Designing a minibinder for an ASCH domain protein

How does a small helical protein cover a surface where aromatic rings lie among charged side chains? The rings offer nonpolar area to bury, but covering a charge costs it the water around it. This site on an ASCH domain-containing protein from Eubacteriales poses that problem.

The target sequence is: MNHEMGLYPENFETVKSGQKRRKYRLYDEKRQNIRPGDTITFYNTESNKRVTVLVESLHIYGDFKTCYQDFWEEDFADRGITVEQLVQDTYRGWWSKEKEETYGCVVIKFKPL

The starting binder, 67 residues long, is: MNMEFIKEAKALVKRGASEEELIQLVKKHYGGDPEAFLEFVQELKKNGYYELFEIFLEIYKKLESPF

A model of the two together, with the target as the first chain:
């Protein structure tokens, strides 16, 4: 199955280059439809350029803290913040602690097609 | 186009609403779906809502952690 996601230009380029290999999201109903072997077509929301990736695996967690800890060295360690700060930023941002408790979170690992 | 968001956003901006109030409007309408919100932000630009576009693109960037 193919899924589509819009990305702003800077994020699109990191996926297109192959640098970004993991995406961190609430494991809501939309993400629960994504399975290994599916494809994701990312598109640049300004230019409408597209890149398609293959979903390798999904890693599901009960909370963002354990999720971020497991991937800390890969994706977060160089930002100059703590895991606790990133979790608080997540709660102030897109996904509340209540949504985390309801859905958990997911790491979608993908590779260039 | 989400015209209810635009109406509410214009009212908040006119009143000098805080960034937190603007974030709560985003959460109300887009339920924590960053992709849907970004798509809407680009529709603002395409339809000539340039002030709202600039405001809510910055909010998108702040809410979209570099995950």
């Amino acid at each position: 199955m193919n899924h589509e996601m819009g990305l702003y230009p800077e994020n699109f380029e990191t996926v297109k280059s192959g640098q970004k290999r993991r995406k961190y999201r609430l494991y809501d109903e939309k993400r629960q439809n994504i399975r290994p072997g599916d494809t994701i077509t990312f598109y640049n929301t300004e230019s409408n350029k597209r890149v398609t990736v293959l979903v390798e695996s999904l890693h599901i967690y009960g909370d963002f803290k354990t999720c971020y800890q497991d991937f800390w060295e890969e994706d977060f360690a160089d930002r100059g913040i703590t895991v606790e700060q990133l979790v608080q930023d997540t709660y102030r941002g897109w996904w509340s602690k209540e949504k985390e408790e309801t859905y958990g979170c997911v790491v979608i690992k993908f590779k260039p097609l | 186009m989400n015209m209810e968001f635009i109406k509410e956003a214009k009212a908040l901006v006119k009143r000098g609403a805080s960034e937190e109030e603007l974030i709560q409007l985003v959460k109300k309408h887009y339920g924590g779906d960053p992709e849907a919100f970004l798509e809407f932000v680009q529709e603002l630009k395409k339809n000539g809502y340039y002030e709202l576009f600039e405001i809510f693109l910055e909010i998108y960037k702040k809410l979209e952690s570099p995950f």

All structures and effects on binding here are computed by a model, and none is measured. Each step edits the incumbent, the best binder so far. Edits come in groups, so the share of any one is a matter of inference. Residues belong to the binder unless marked as the target's.

1. What follows from V to F at position 26 and Q to M at position 42? V26, in helix 2, rests on target W94, and Q42, in helix 3, on target T45. Computed binding goes up, and both edits are carried forward. M42 still meets target T45, F26 has no lasting contact, and E20 gains a salt bridge to target R92. Methionine may suit the threonine's methyl group better than an amide does.

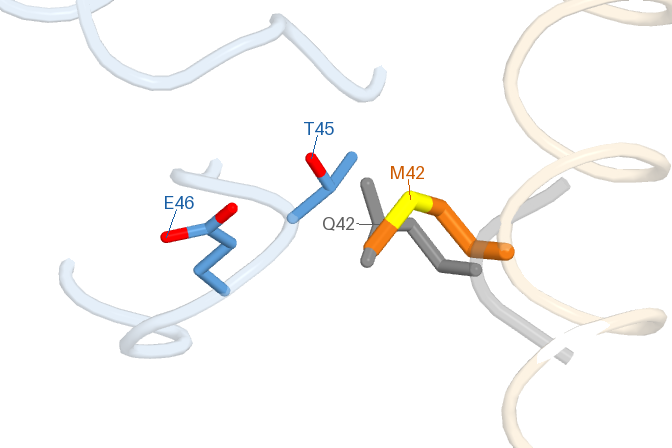
Q to M at position 42 beside target T45 and E46, with the old side chain gray, the new one orange and target residues blue. The close-ups each come from a single predicted structure, whose polar contacts are dashed; the discussion ignores those that don't recur across predictions.

2. What about E to M at position 20, E to Y at position 35 and F to K at position 67? E20 pairs with target R92, E35 in helix 3 with target R25 and R31, and the terminal F67 lies against target Y24, W94 and W95. The predicted loss is large, and the incumbent stays. The model cannot place this variant reliably, plausibly because salt bridges and aromatic packing are removed together.

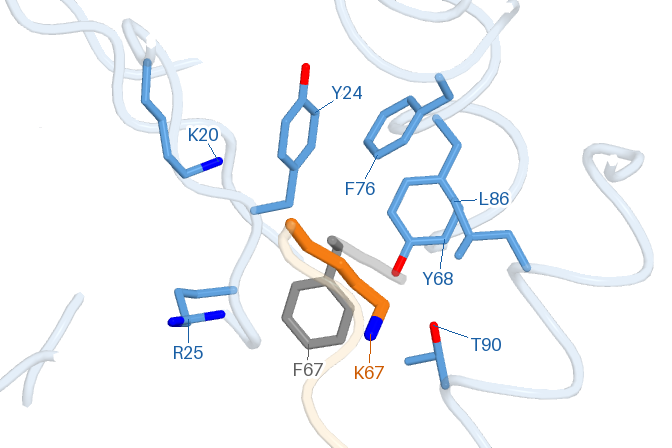
F to K at position 67, with target K20, Y24, Y68 and L86.

3. How does helix 4 respond to K to M at position 61 and L to V at position 63? K61 touches target Y8, while L63 covers target G93 and W94. The modelled interaction gets much weaker, and no dependable arrangement emerges. Valine is shorter than leucine and less comfortable in a helix, which may contribute.

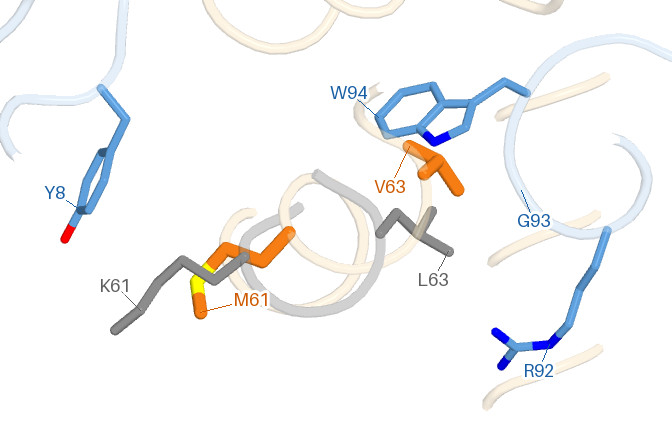
L to V at position 63 and K to M at position 61, overlaid on the earlier design's pose, with target Y8, G93 and W94.

4. What comes of G to I at position 32, P to W at position 34 and K to R at position 61? Loop residue G32 grazes target W94 and W95, P34 in helix 3 sits against both and target R25, and K61 meets target Y8. By the model, the variant is far less likely to bind, and its placement is uncertain. The tryptophans may leave too little room for bulky neighbours.

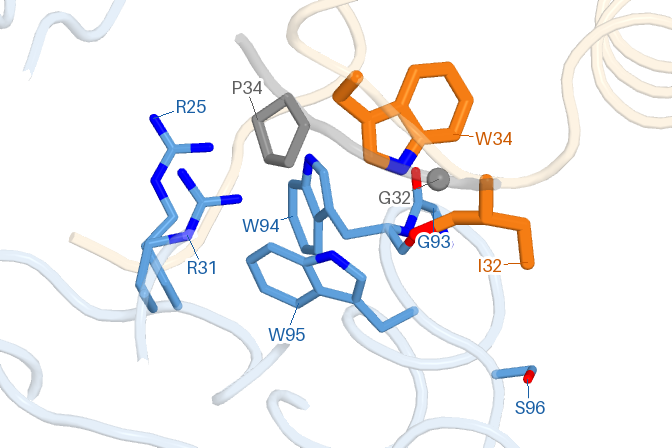
P to W at position 34 and G to I at position 32, near target R25, W94 and W95.

5. Where do E to I at position 35 and F to Y at position 67 lead? E35 bridges target R25 and R31, and F67 lies among the target's aromatic rings. Computed binding drops sharply, leaving no trustworthy contacts to inspect. Isoleucine cannot balance the arginines, and tyrosine's hydroxyl may be costly to bury, so either could be responsible.

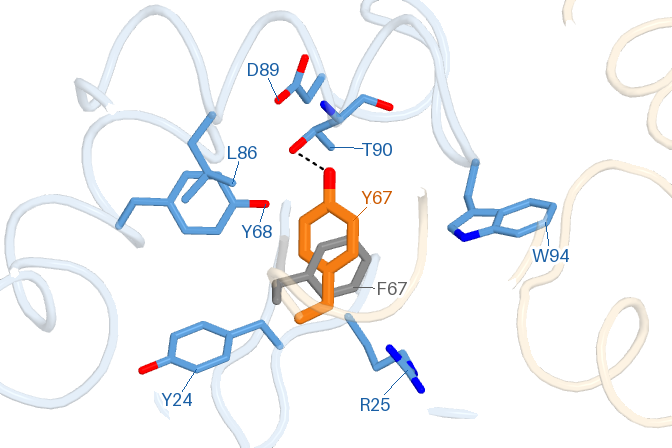
F to Y at position 67, with target Y24, Y68, L86 and W94.

6. What if the edits are P to F at position 34 and F to V at position 67? Both old residues touch target W94 and W95. A large predicted loss follows, with no settled complex. E35 is retained here, so its charge apparently cannot offset a bulkier position 34 combined with a smaller position 67.

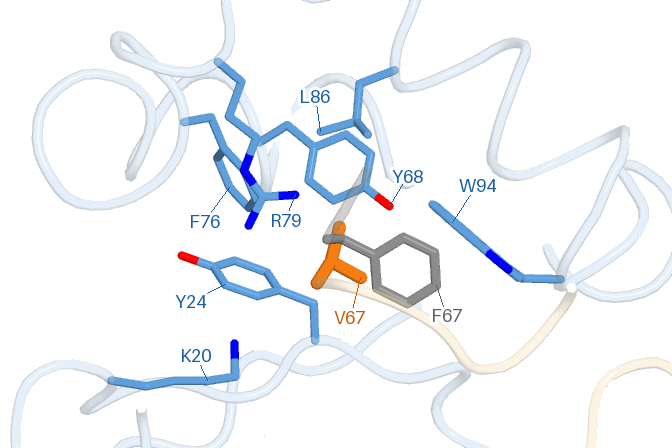
F to V at position 67, with target Y24, Y68, F76 and W94.

7. How do G to W at position 31 and E to F at position 64 fare? The backbone of loop residue G31 hydrogen-bonds to target K99, and E64 in helix 4 bonds to target N11. The modelled interaction gets weaker, and neither edit is kept. W31 lies on target W95, S96 and K99, and F64 on target W94. The added packing seemingly fails to repay the lost hydrogen bonds or glycine's backbone freedom.

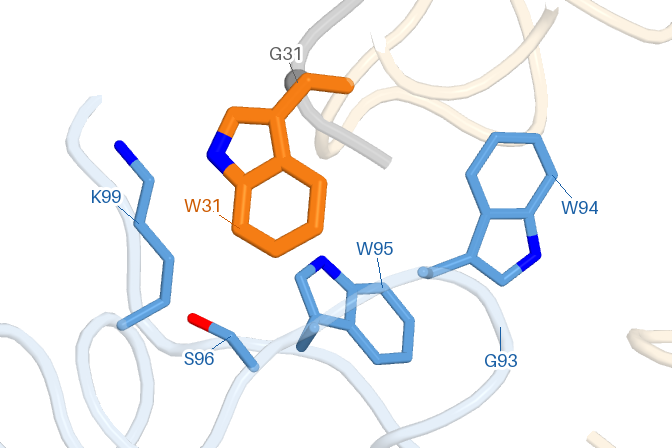
G to W at position 31, beside target W95, S96 and K99.

8. What is the effect of D to F at position 33, E to M at position 64 and P to Q at position 66? Loop residue D33 pairs with target K30 and R31, though close to target D28. E64 bonds to target N11, and the P66 backbone to target R79. Computed binding falls steeply, and the binder finds no reliable position. Removing two carboxylates near the target's basic residues is a plausible cause.

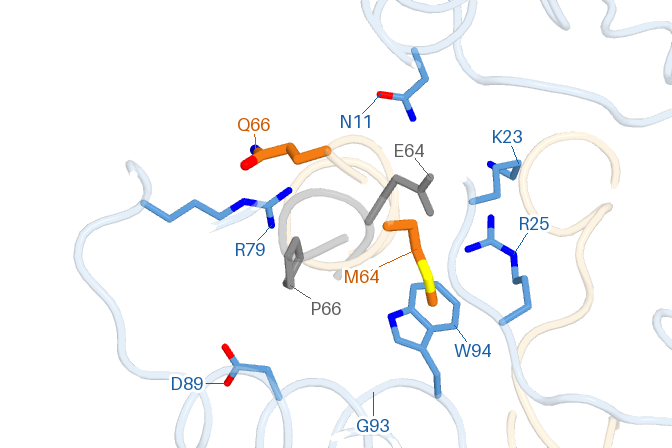
P to Q at position 66 and E to M at position 64, overlaid on the earlier design's pose, with target N11, K23, R25 and R79.

9. What do P to D at position 34 and P to F at position 66 bring? P34 nestles against target R25, W94 and W95, while P66, ending helix 4, has its backbone bond to target R79. The result is a predicted loss. D34 forms a salt bridge with target R25 and keeps target W94, but leaves target W95. F66 keeps the backbone bond and adds target L86 and D89. Burying a charge beside tryptophan may outweigh these additions.

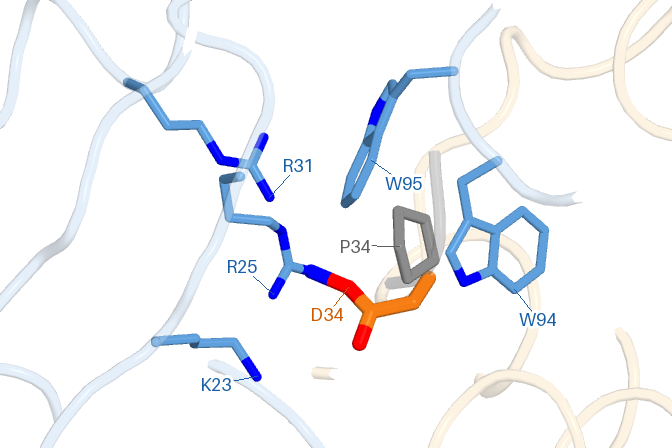
P to D at position 34, with target R25, W94 and W95.

10. What happens with E to R at position 35 and F to W at position 67? E35 touches target M5 as well as the arginines, and F67 meets target Y24, W94 and W95. The model rates binding much less likely and offers no convincing complex. Arginine would probably repel target R25 and R31, which leaves the larger ring's own effect unknown.

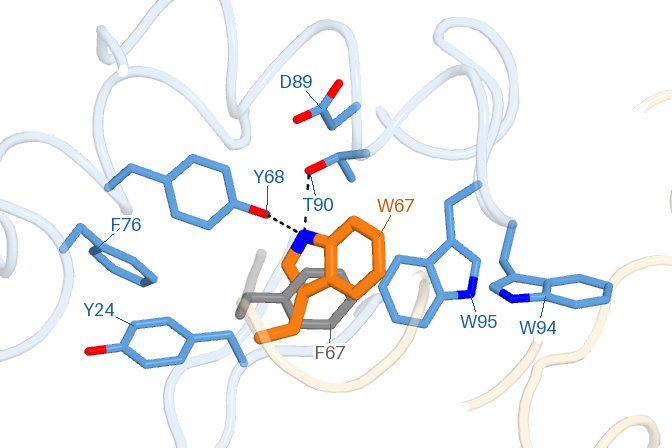
F to W at position 67, among target Y24, Y68, W94 and W95.

11. How about E to D at position 19, L to R at position 38 and F to R at position 67? E19 in helix 2 pairs with target R92, L38 in helix 3 covers target L7, Y8 and T45, and F67 occupies its aromatic site. Computed binding goes far down, with no dependable placement. The likeliest cost is putting charges where nonpolar side chains had packed.

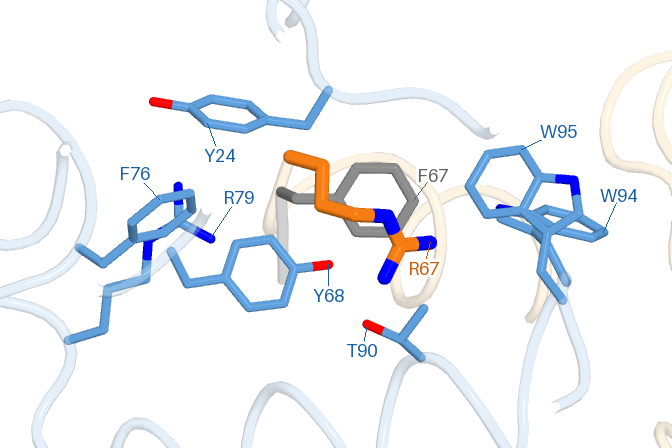
F to R at position 67, with target Y24, R79, W94 and W95.

12. What results from F to V at position 26, E to L at position 39 and L to I at position 57? Neither F26 nor E39, in helix 3, holds a steady contact, while L57 in helix 4 touches target Y8. The modelled interaction gets stronger, making this the incumbent. The restored V26 meets target W94, L39 lies on target Y43, and I57 stays on target Y8, now joined by M42. Better nonpolar coverage may explain the gain, which also hints that M42 was the useful edit in step 1.

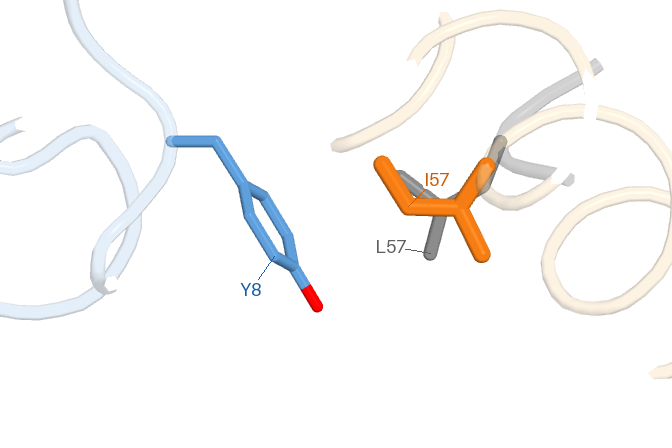
L to I at position 57, beside target Y8.

13. What do I to V at position 57 and L to I at position 63 do? I57 touches target Y8, and L63 both touches target W94 and bonds to it through the backbone. The predicted loss is large. V57 keeps its partner, and I63 contacts target G93 and W94 without the hydrogen bond, while F67 loses target W94. These modest shifts hardly explain the size, though steps 3 and 13 both put a beta-branched residue at position 63.

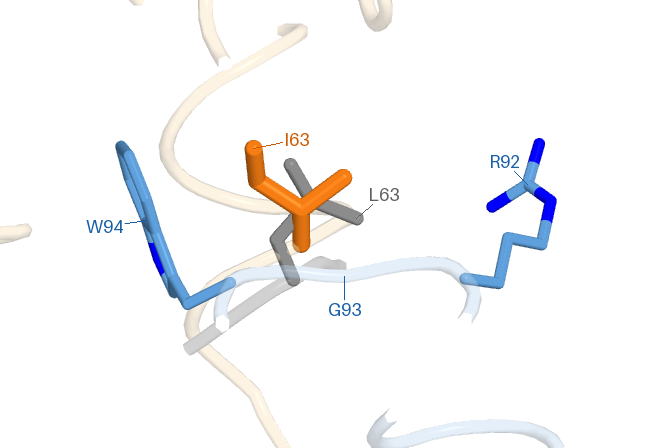
L to I at position 63, with target R92, G93 and W94.

14. How does helix 3 take F to I at position 37 and K to H at position 45? F37 leans on target W94, and K45 forms a salt bridge with target E46. Computed binding is much lower, and the complex is too uncertain to read. Isoleucine lacks an aromatic face and histidine is mostly uncharged, so both contacts may suffer.

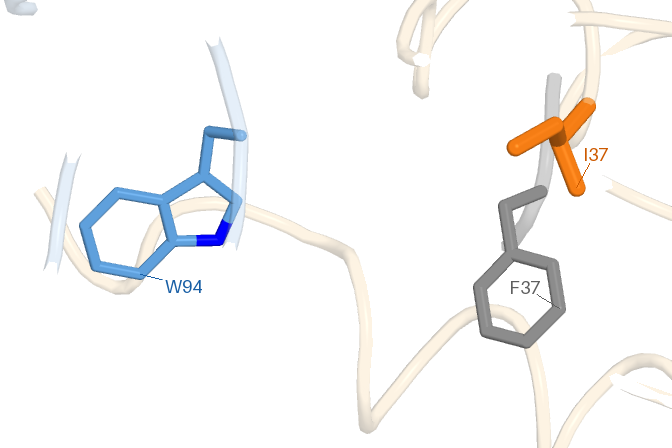
F to I at position 37, beside target W94.

15. What follows from E to R at position 35 and L to M at position 39? E35 pairs with target R25 and R31, and L39 rests on target Y43. The variant is far less likely to bind, by the model, which cannot place it securely. With F67 intact and the other edit conservative, charge reversal is the leading suspect.

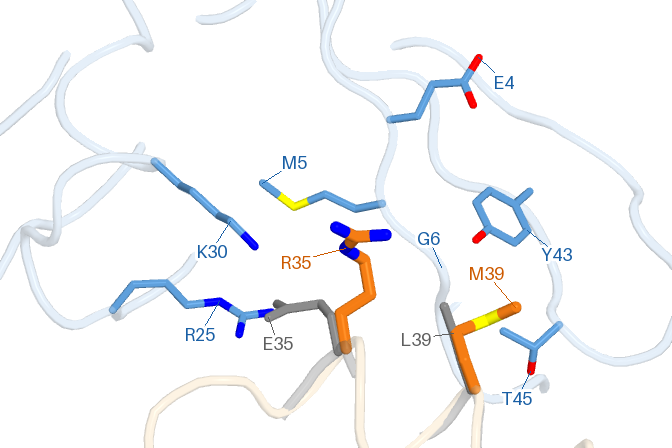
E to R at position 35 and L to M at position 39, with target M5, R25 and Y43.

16. What about E to Y at position 35 and E to R at position 64? E35 holds its arginine partners, and E64 now pairs with target K23 and R25. The modelled interaction weakens greatly, with no clear bound arrangement. Target R25 would lose both glutamates and face another cation, a likely penalty.

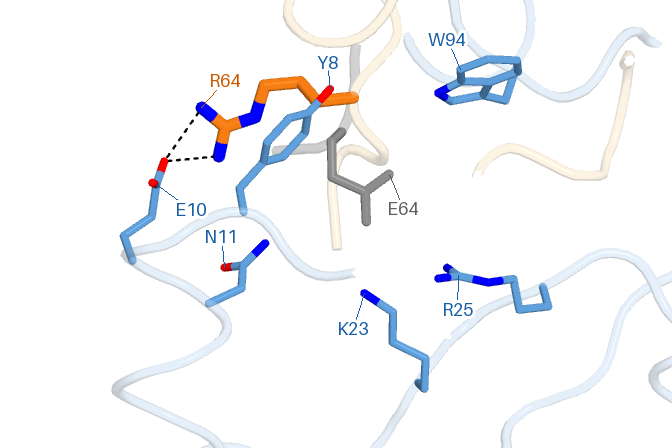
E to R at position 64, near target N11, K23 and R25.

17. Where do M to N at position 42 and I to F at position 57 lead? M42 spans target Y8, T45 and E46, and I57 also touches target Y8. They bring a large predicted loss. N42 only hydrogen-bonds to target T45, F57 remains on target Y8, and G32 loses its backbone bond to target W95. A short amide seems a poor substitute for methionine's packing, although the bulk of F57 could also matter.

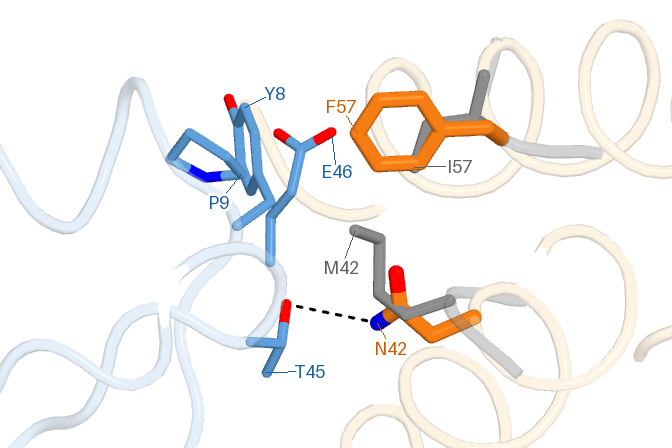
M to N at position 42 and I to F at position 57, with target Y8, T45 and E46.

18. What comes of E to D at position 20 and P to L at position 66? E20 only brushes target R92, and P66 touches target L86. Computed binding goes up, and both edits are kept. D20 has no persistent contact, whereas L66 lies against target L86 and D89 and bonds through its backbone to target R79. Leucine's reach probably helps. F66 makes the same contacts in step 9, suggesting that D34 was the liability there.

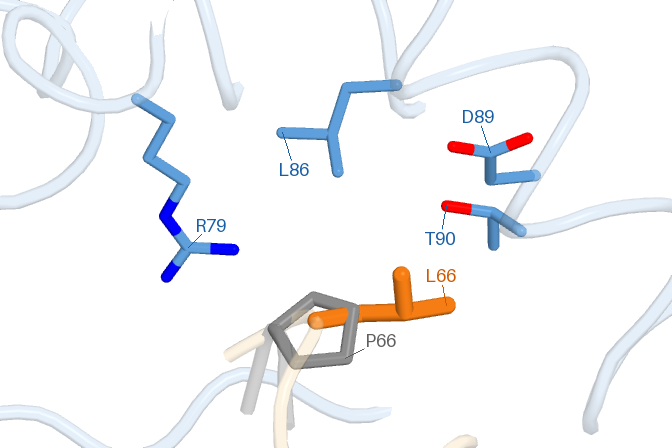
P to L at position 66, with target R79, L86 and D89.

The design from step 18 is the best overall, with a confidently modelled interface and a large predicted gain over the start. It carries M42 from step 1, L39 and I57 from step 12, and D20 and L66 from step 18, while position 26 is valine again.

Its sequence is: MNMEFIKEAKALVKRGASEDELIQLVKKHYGGDPEAFLLFVMELKKNGYYELFEIFIEIYKKLESLF

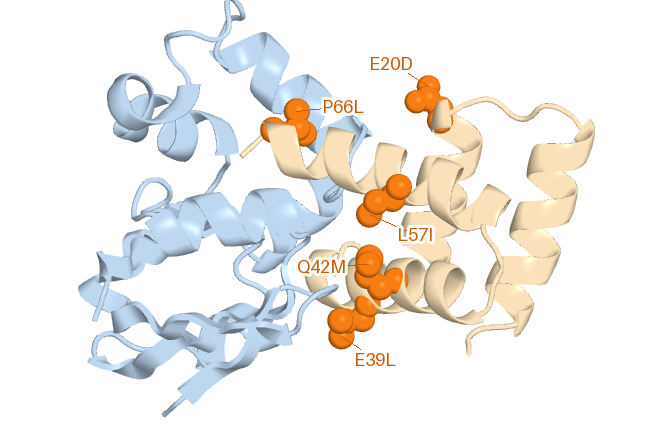
The whole final complex, with the target pale blue, the binder pale orange and side chains that differ from the start as orange spheres.

For this target, the predictions favor nonpolar packing on its aromatic rings, with acids facing its basic residues. P34, F37 and L63 gather around target W94, and F67 fits among target Y24, Y68, W94 and W95. Aliphatic side chains and methionine suit the rest: L38, M42 and I57 on target Y8, L39 on target Y43, and L66 on target L86. The favored charges are E35 facing target R25 and R31, E64 facing target K23 and R25, D33 facing target K30, and K45 facing target E46.

Although no edit is tested alone, the predictions argue against removing or reversing these charges, adding bulk at positions 31, 32 and 34, putting polar side chains at positions 34, 38 and 42, or using beta-branched ones at position 63. Most consistently, they favor keeping glutamate at position 35 and phenylalanine at position 67.